Mutating a nanobody against phosphoglycolate phosphatase

The starting design is a nanobody that sits across helices and loops of phosphoglycolate phosphatase from a Halobacteriovoraceae bacterium, touching it with its CDR loops and part of its framework. Every structure and binding effect described here is a computational prediction, with no experimental measurement behind it.

Target, possibly one domain of the enzyme: MNIKYLQAIVFDLDGTLVDSRLDFDKMRRDLGFPPGVPILEHLSLQEDENYIKKCNQIICEHEENGVQVATLMPGVHKLLEIIKIKGLKTGILTRNNSNVTRLTLEKFKLKFDVVYSREDCRPKPHPEGLLRMAKNWEVKPENMLYIGDFLFDLETAKNAKAKSCLYLNSKNHELKSQADYVLESYDILIKSLSL

Starting nanobody: QVQLVESGGGLVQAGGSLRLSCAASGFSIIFKNAYWYRQAPGKEREWVAAITSAAGLTRYADSVKGRFTISRDNAKNTVYLQMNSLKPEDTAVYYCNVRDFIGLSVFAEYWGQGTQVTVSA

Folding the sequences together gives this model.
């Protein structure tokens, strides 16, 4: 991993820094949504305001329960300590809602320079969140690394002209070729930053 | 100038086909959802079809499933509605709608002026 010009690292939250253990198949069943459908995108096609509100409540309940059972990915605290020592900017760009995001960061005692949740920006893969961070930090997007676990994370980085990194799990191996970098664990990134 | 302009409407016999276009100018449809609505004389406007920019999801009203297809061409900044096996009850003014979201909330919404589709028996 070539990090010579790196000035900022931005993270997705769920599936990247934490494992909320969300059961998306159960969420789809509770919503009455087709199997496998991207939940927020499917909701954006609905028209009935009362139905949308009901669906949003169900989604929020699942996300809130996810905070209670969430675990931190290995090495996150050490990684963030080293990033701070190196003077790099840090951010969160997540599709989680603002309340769930805040509670998650409090639970694991995580601090970032900028945190954008679902309500702050146009949804991924729109590059707005990364571009706003780059502008605020006076950093070129190509000197930013966005770490995520899903297709929309990789597309967000590409759309912003930032570097992408896939945090590898058992379900996303097919995405490896679409990322600039792949991490099996944060130990690899910690070693790279420590050199 | 920000606008949506529909075209491709006209008179067609039942069983025929039409392709509607909705060209955006002054803004990009990239990352926005697009929708088709229609309004028959004396009726309320009704939703017909929708397409997301992300994931390529489409959704159709039951009355048009299997006959209508929504699509988009981001390079041409245009949304399409292919209408096959047209019926007299499809007669309406067809409107293009584009929505920009922040989170789950509509941040901006754009409407076209409409194009008339008339299906004769």
């Amino acid at each position: 991993m070539n990090i010579k010009y790196l000035q900022a690292i931005v993270f997705d939250l769920d599936g990247t820094l934490v494992d909320s253990r969300l059961d998306f198949d159960k969420m789809r069943r509770d919503l009455g949504f087709p199997p496998g459908v991207p939940i927020l995108e499917h909701l954006s096609l609905q028209e009935d305001e009362n139905y949308i509100k009901k669906c949003n409540q169900i989604i929020c309940e699942h996300e809130e329960n996810g905070v209670q059972v969430a675990t931190l990915m290995p090495g996150v605290h050490k990684l963030l300590e080293i990033i701070k020592i190196k003077g790099l900017k840090t951010g969160i760009l997540t599709r989680n809602n603002s309340n769930v995001t805040r509670l998650t960061l409090e639970k694991f005692k995580l601090k970032f320079d900028v945190v954008y949740s679902r309500e702050d920006c146009r949804p991924k893969p729109h590059p707005e969140g990364l571009l706003r961070m780059a502008k605020n930090w006076e950093v070129k997007p190509e000197n930013m690394l966005y770490i995520g676990d899903f297709l929309f994370d990789l597309e967000t980085a590409k759309n912003a002209k930032a570097k992408s990194c896939l945090y590898l799990n058992s379900k996303n191996h097919e995405l490896k070729s679409q990322a600039d970098y792949v991490l099996e664990s944060y130990d690899i990134l910690i070693k790279s930053l420590s050199l | 100038q920000v606008q949506l302009v529909e075209s491709g409407g006209g008179l067609v016999q039942a069983g025929g086909s039409l392709r509607l276009s909705c060209a955006a100018s002054g803004f990009s449809i990239i990352f926005k959802n697009a929708y088709w609505y229609r309004q028959a004389p004396g009726k309320e406007r009704e939703w017909v079809a929708a397409i997301t920019s992300a994931a390529g999801l489409t959704r159709y009203a039951d009355s048009v499933k299997g006959r209508f297809t929504i699509s988009r061409d981001n390079a041409k900044n245009t949304v399409y509605l292919q209408m096959n096996s047209l019926k007299p009850e499809d007669t309406a003014v067809y409107y293009c709608n584009v929505r920009d979201f922040i989170g789950l909330s509509v941040f901006a919404e754009y409407w076209g002026q409409g194009t008339q589709v008339t299906v004769s028996a």

Numbering is sequential along each chain, not by an antibody scheme. The nanobody's CDR2 lies over target residues V37 to Q46, and its framework meets target E47. CDR1 reaches target S44 and the patch around H126, while CDR3 spans from target N56 to the loop carrying R122. Each mutant is compared with the working design, the best found so far. Mutated residues are always the nanobody's.

The mutation A108→E changes a CDR3 alanine that has no steady target contact. Predicted affinity increases, and this mutant becomes the working design. E108 only grazes target R122, but their opposite charges may help. Nanobody I102 also gains packing on target E119 and R122, although nanobody K32 approaches the like-charged R122 and nanobody G103 and L104 give up some contact.

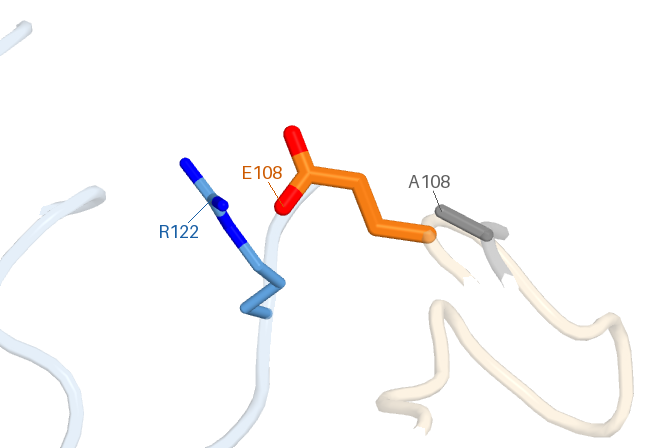
A108→E near target R122, with the old side chain gray, the new one orange and target residues blue. Dashes in these pictures mark polar contacts in a single prediction; a bond that most other predictions lack is treated as absent in the text.

In CDR2, L57 packs against target V37, P38, E41 and H42; in CDR3, F107 rests on target R122. With L57→I and F107→W, the modelled interface deteriorates. Tryptophan still covers R122, but isoleucine loses H42. Branching closer to the backbone may suit this patch less well, though either mutation could be responsible.

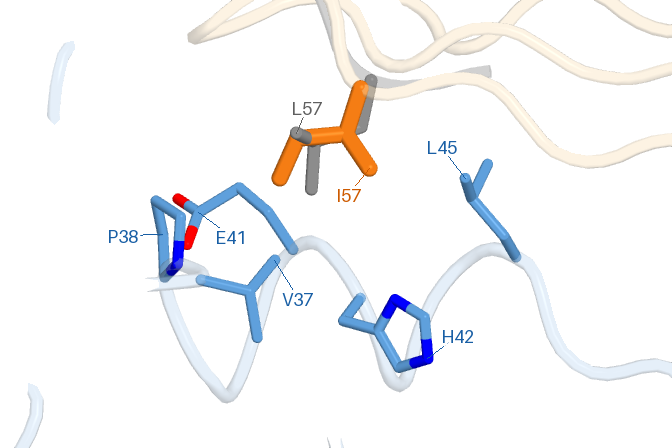
L57→I with target V37, P38, E41, H42 and L45.

The next mutant combines D100→Q and F101→N in CDR3, where D100 forms a salt bridge with target R122 and F101 packs on target S44. It is far less likely to bind, by the model, and has no reliable placement on the target. Removing a complementary charge and an aromatic surface together is a plausible cause.

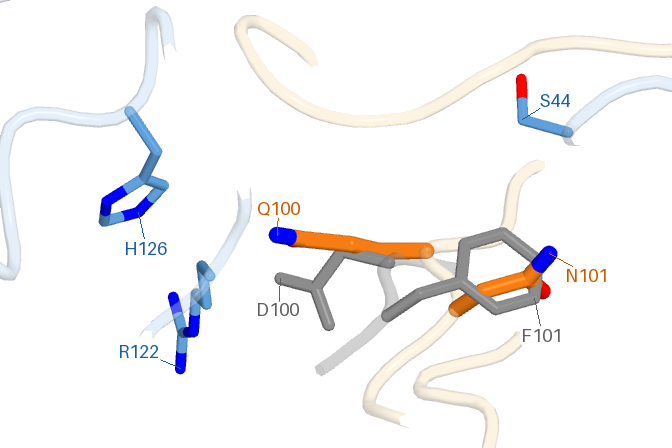
D100→Q and F101→N with target S44, R122 and H126.

F101→Y alters the same ring over target S44, while G103→P replaces a CDR3 glycine that brushes target R118. Predicted affinity decreases sharply. Y101 keeps S44 and hydrogen-bonds to the backbone of target L40, yet nanobody I102 loses target E119, and nanobody L104 loses target I52 and N56. Proline, which now just reaches N56, may force the loop into a less suitable shape.

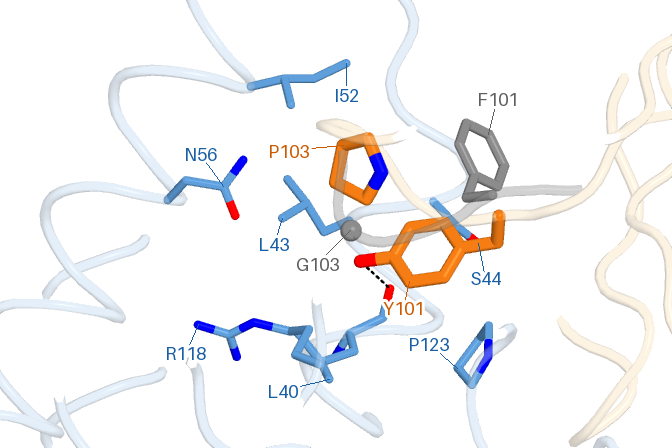
F101→Y and G103→P with target L40, S44, I52, N56 and R118.

Also in CDR3, R99 forms a salt bridge with target E47, and L104 packs on target I52 and N56. Making R99→K and L104→R is predicted to weaken binding greatly. K99 holds no steady contact, R104 keeps only N56, and nanobody F101 leaves target S44. Lysine probably lacks the reach and geometry of arginine, while a charged side chain may be a poor partner for nonpolar I52.

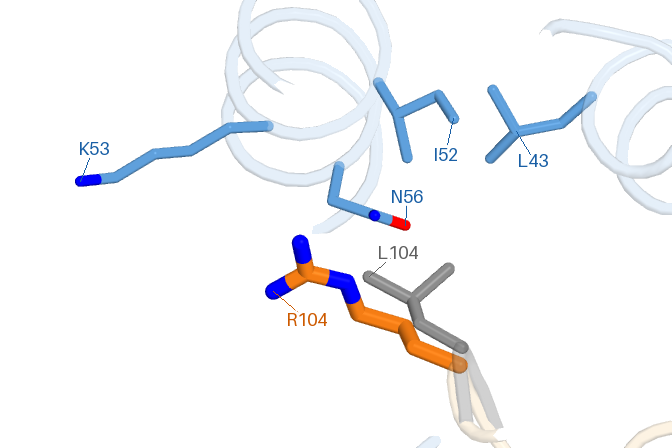
L104→R with target L43, I52, K53 and N56.

F101→P and G103→F revisit the residues lying on target S44 and beside target R118. The modelled interface deteriorates severely, leaving no dependable binding pose. Proline restricts the backbone and phenylalanine adds bulk where there was no side chain, so either could distort CDR3.

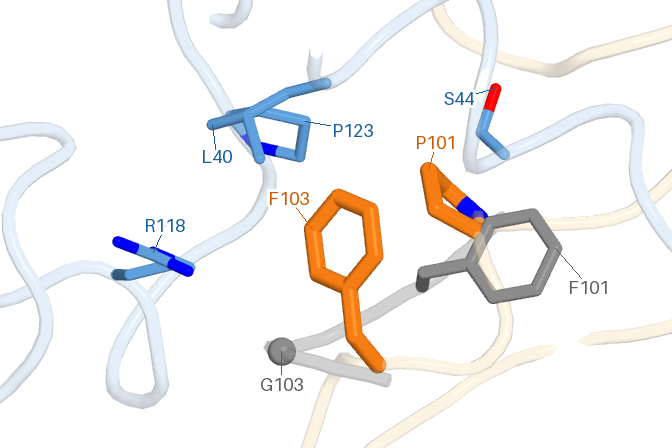
F101→P and G103→F with target L40, S44, R118 and P123.

L57→S changes the leucine covering target V37, P38, E41 and H42, and E108→F changes the glutamate near target R122. This mutant is much less likely to bind, by the model. S57 merely skims target L45, F108 has no stable contact, and the CDR3 contacts rearrange. Serine seems too small to cover the patch, and losing the negative charge may add to the cost.

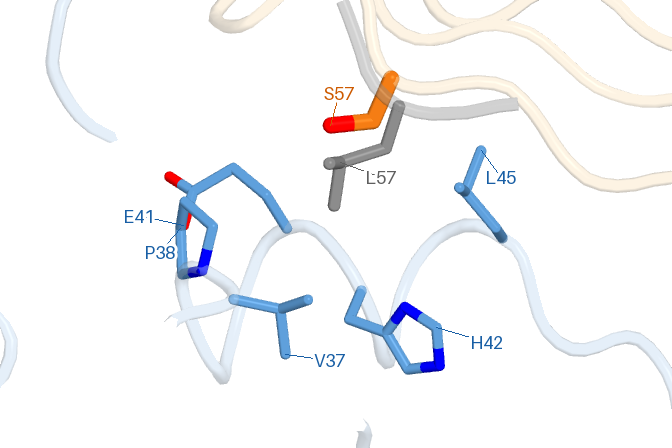
L57→S with target V37, P38, E41, H42 and L45.

In CDR1, F31 packs on target H126, P127 and N159, whereas I51 in CDR2 scarcely meets target L45. On making F31→V and I51→V, predicted affinity falls steeply and no convincing pose emerges. Valine probably cannot span the surface that the ring covers, although shortening I51 might also disturb the nanobody itself.

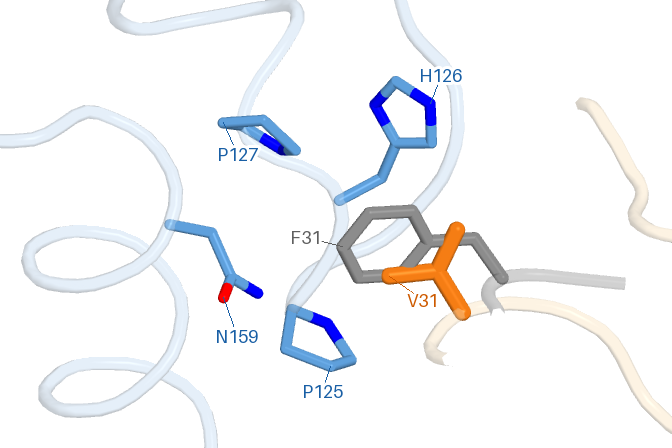
F31→V with target P125, H126, P127 and N159.

F31→S is paired with D100→R, changing both the ring on the target's H126 patch and the salt-bridge partner of target R122. Binding is predicted to weaken drastically, and the model cannot place the nanobody with confidence. Serine offers little packing surface, and the new arginine would be expected to repel R122.

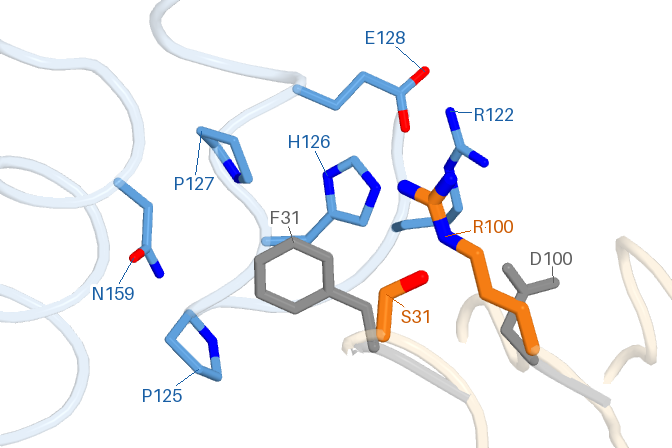
F31→S and D100→R laid onto the working design's pose, with target R122, H126, P127 and N159.

T58→F enlarges a CDR2 residue that only brushes target L45. Predicted affinity decreases. The ring makes no closer contact than threonine did. In CDR3, I102 loses target E119 and C121, while L104 gains target L40, L43 and R118. These distant shifts do not clearly explain the result.

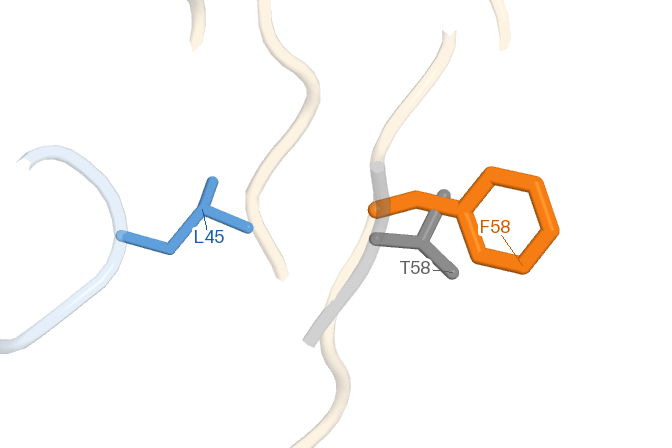
T58→F beside target L45.

A54 in CDR2 packs on target P125 and F152, and L104 on target I52 and N56. The mutant carrying A54→P and L104→A has a far poorer modelled interface. P54 retains only P125, A104 hardly reaches N56, and nanobody L57 loses target H42. Lost leucine packing is a likely contributor, and proline may also strain CDR2.

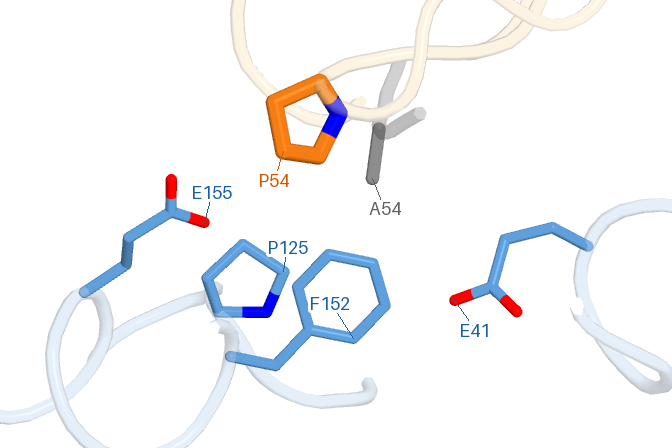
A54→P with target E41, P125, F152 and E155.

Within CDR1, F31→T replaces the ring on target H126, P127 and N159, and N33→Y replaces a hydrogen-bond partner of target S44. By the model, this mutant is far less likely to bind, and it finds no trustworthy pose. Threonine may cover too little, while tyrosine may crowd the space that asparagine occupies.

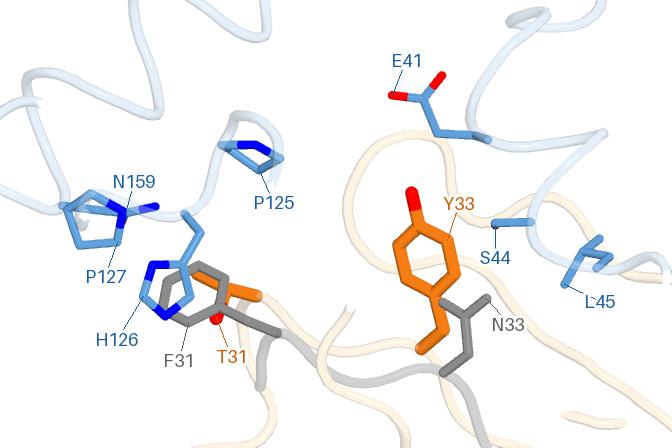
F31→T and N33→Y with target S44, L45, H126, P127 and N159.

F31→G removes the side chain on the H126 patch altogether, and T58→M changes the threonine at the edge of target L45. Predicted affinity drops heavily, again without a credible pose. Every replacement of F31 shares this result, which points to the ring's importance, although each comes with a second mutation.

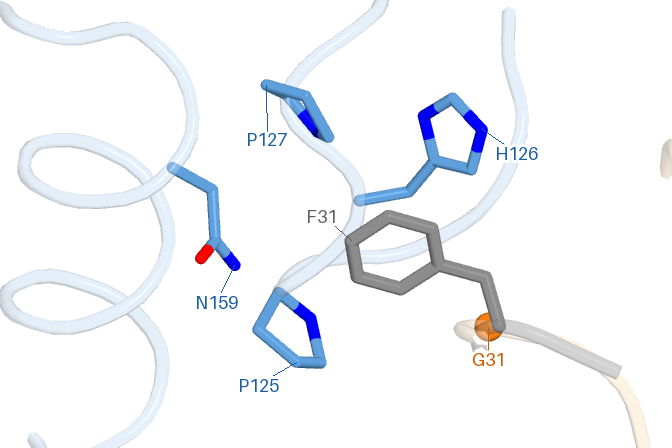
F31→G laid onto the working design's pose, with target P125, H126, P127 and N159.

A54→S and A55→G alter neighboring CDR2 alanines, the first packed on target P125 and F152, the second in light contact with target P38. The modelled interface improves, and both mutations join the working design. Neither new residue holds a steady target contact. Instead, nanobody N33 and A50 gain packing on target L45, and nanobody I102 on target D120. A more flexible turn may let the surrounding residues settle closer.

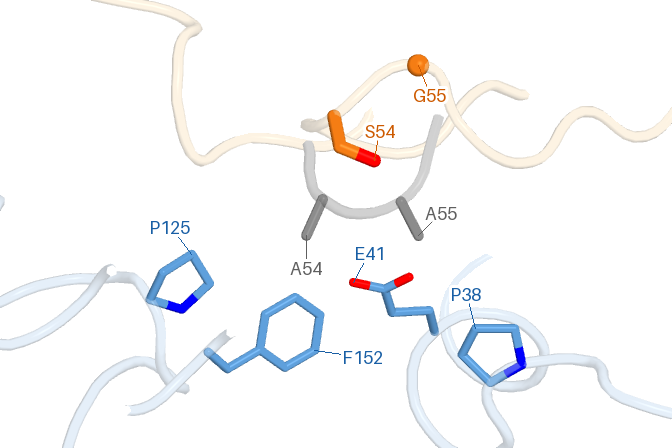
A54→S and A55→G with target P38, E41, P125 and F152.

Elsewhere in CDR2, T52 packs on target L45, and L57 still covers target V37, P38, E41 and H42. Together, T52→V and L57→A are predicted to weaken binding considerably. V52 keeps L45 and adds E41, but A57 leaves its patch and barely reaches L45. A salt bridge that nanobody E108 now makes with target R122 in the working design is lost too. As with serine, a short side chain at position 57 is the likelier cause.

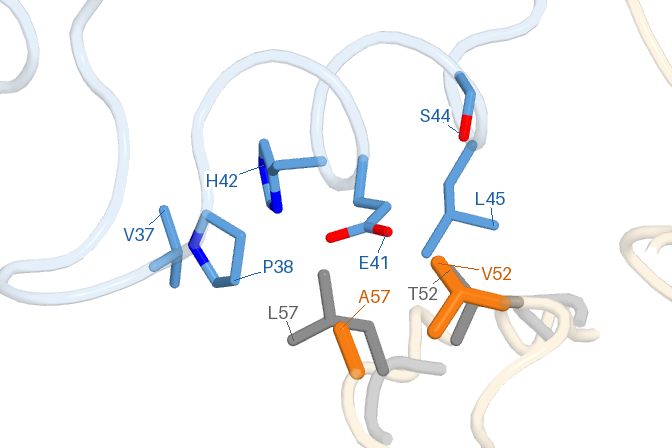
T52→V and L57→A with target V37, P38, E41, H42 and L45.

G56→D changes a CDR2 glycine with no steady target contact, and F107→R changes the ring lying on target R122. Predicted affinity increases, so this mutant becomes the working design. D56 stays clear of the target, and R107 only grazes R122. Nanobody R59 gains packing on target H42, and nanobody K32 no longer sits close to R122. The added packing and eased repulsion may account for the gain, but neither mutation can be credited alone.

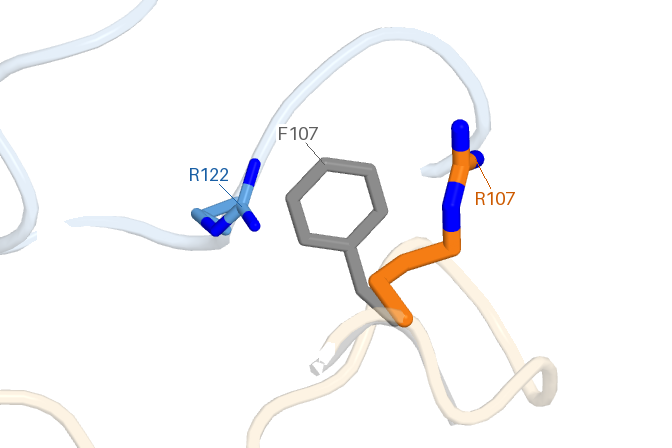
F107→R beside target R122.

D100→K reverses the charge of the aspartate that packs against target R122 and forms a salt bridge with it. The mutant is much less likely to bind, by the model, and no reliable pose remains. This mutation stands alone, so it shows that position 100 matters in itself. Together with the glutamine and arginine mutants, it suggests that R122 needs a negative partner here.

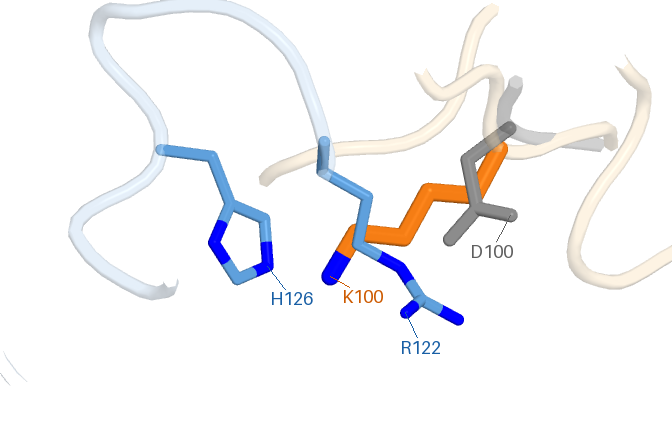
D100→K laid onto the working design's pose, with target R122 and H126.

The best design carries A54→S, A55→G, G56→D, F107→R and A108→E. Its interface is modelled with confidence, and it is predicted to bind far better than the starting nanobody.

Final nanobody: QVQLVESGGGLVQAGGSLRLSCAASGFSIIFKNAYWYRQAPGKEREWVAAITSSGDLTRYADSVKGRFTISRDNAKNTVYLQMNSLKPEDTAVYYCNVRDFIGLSVREEYWGQGTQVTVSA

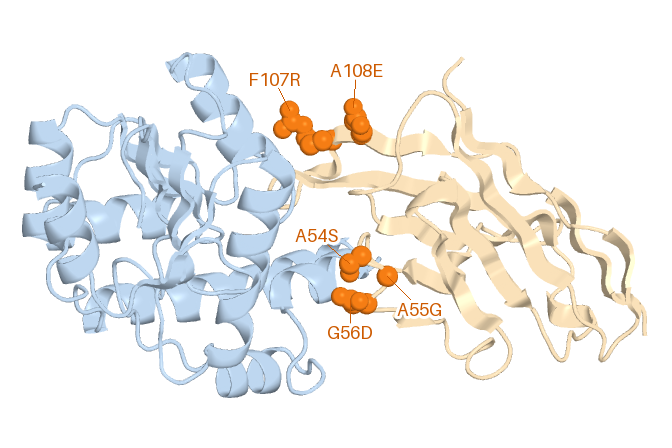
The final complex, with the target pale blue, the nanobody pale orange and the side chains that differ from the start as orange spheres.

Against this target, the predictions favor an acidic residue at nanobody position 100, facing target R122, with the firmest support from the isolated charge reversal. Paired mutations also favor an aromatic ring at 31 on target H126 and P127, leucine at 57 over target V37, P38, E41 and H42, arginine at 99 for target E47, and leucine at 104 against target I52 and N56. Phenylalanine at 101, on target S44, and a flexible glycine at 103, whose backbone bonds to target R118, appear worth keeping. Nanobody N33, Y35, Y37 and R59 supply hydrogen bonds along target S44 to E47, and I102 packs along target E119 to R122, though only N33 among these is ever mutated.

The predicted gains come from the margins of the interface: glutamate at 108, serine with glycine at 54 and 55, and aspartate at 56 with arginine at 107. The predictions argue against a positive charge at 100, small side chains at 31, 57 or 104, proline at 101 or 103, and a bulky ring at 58.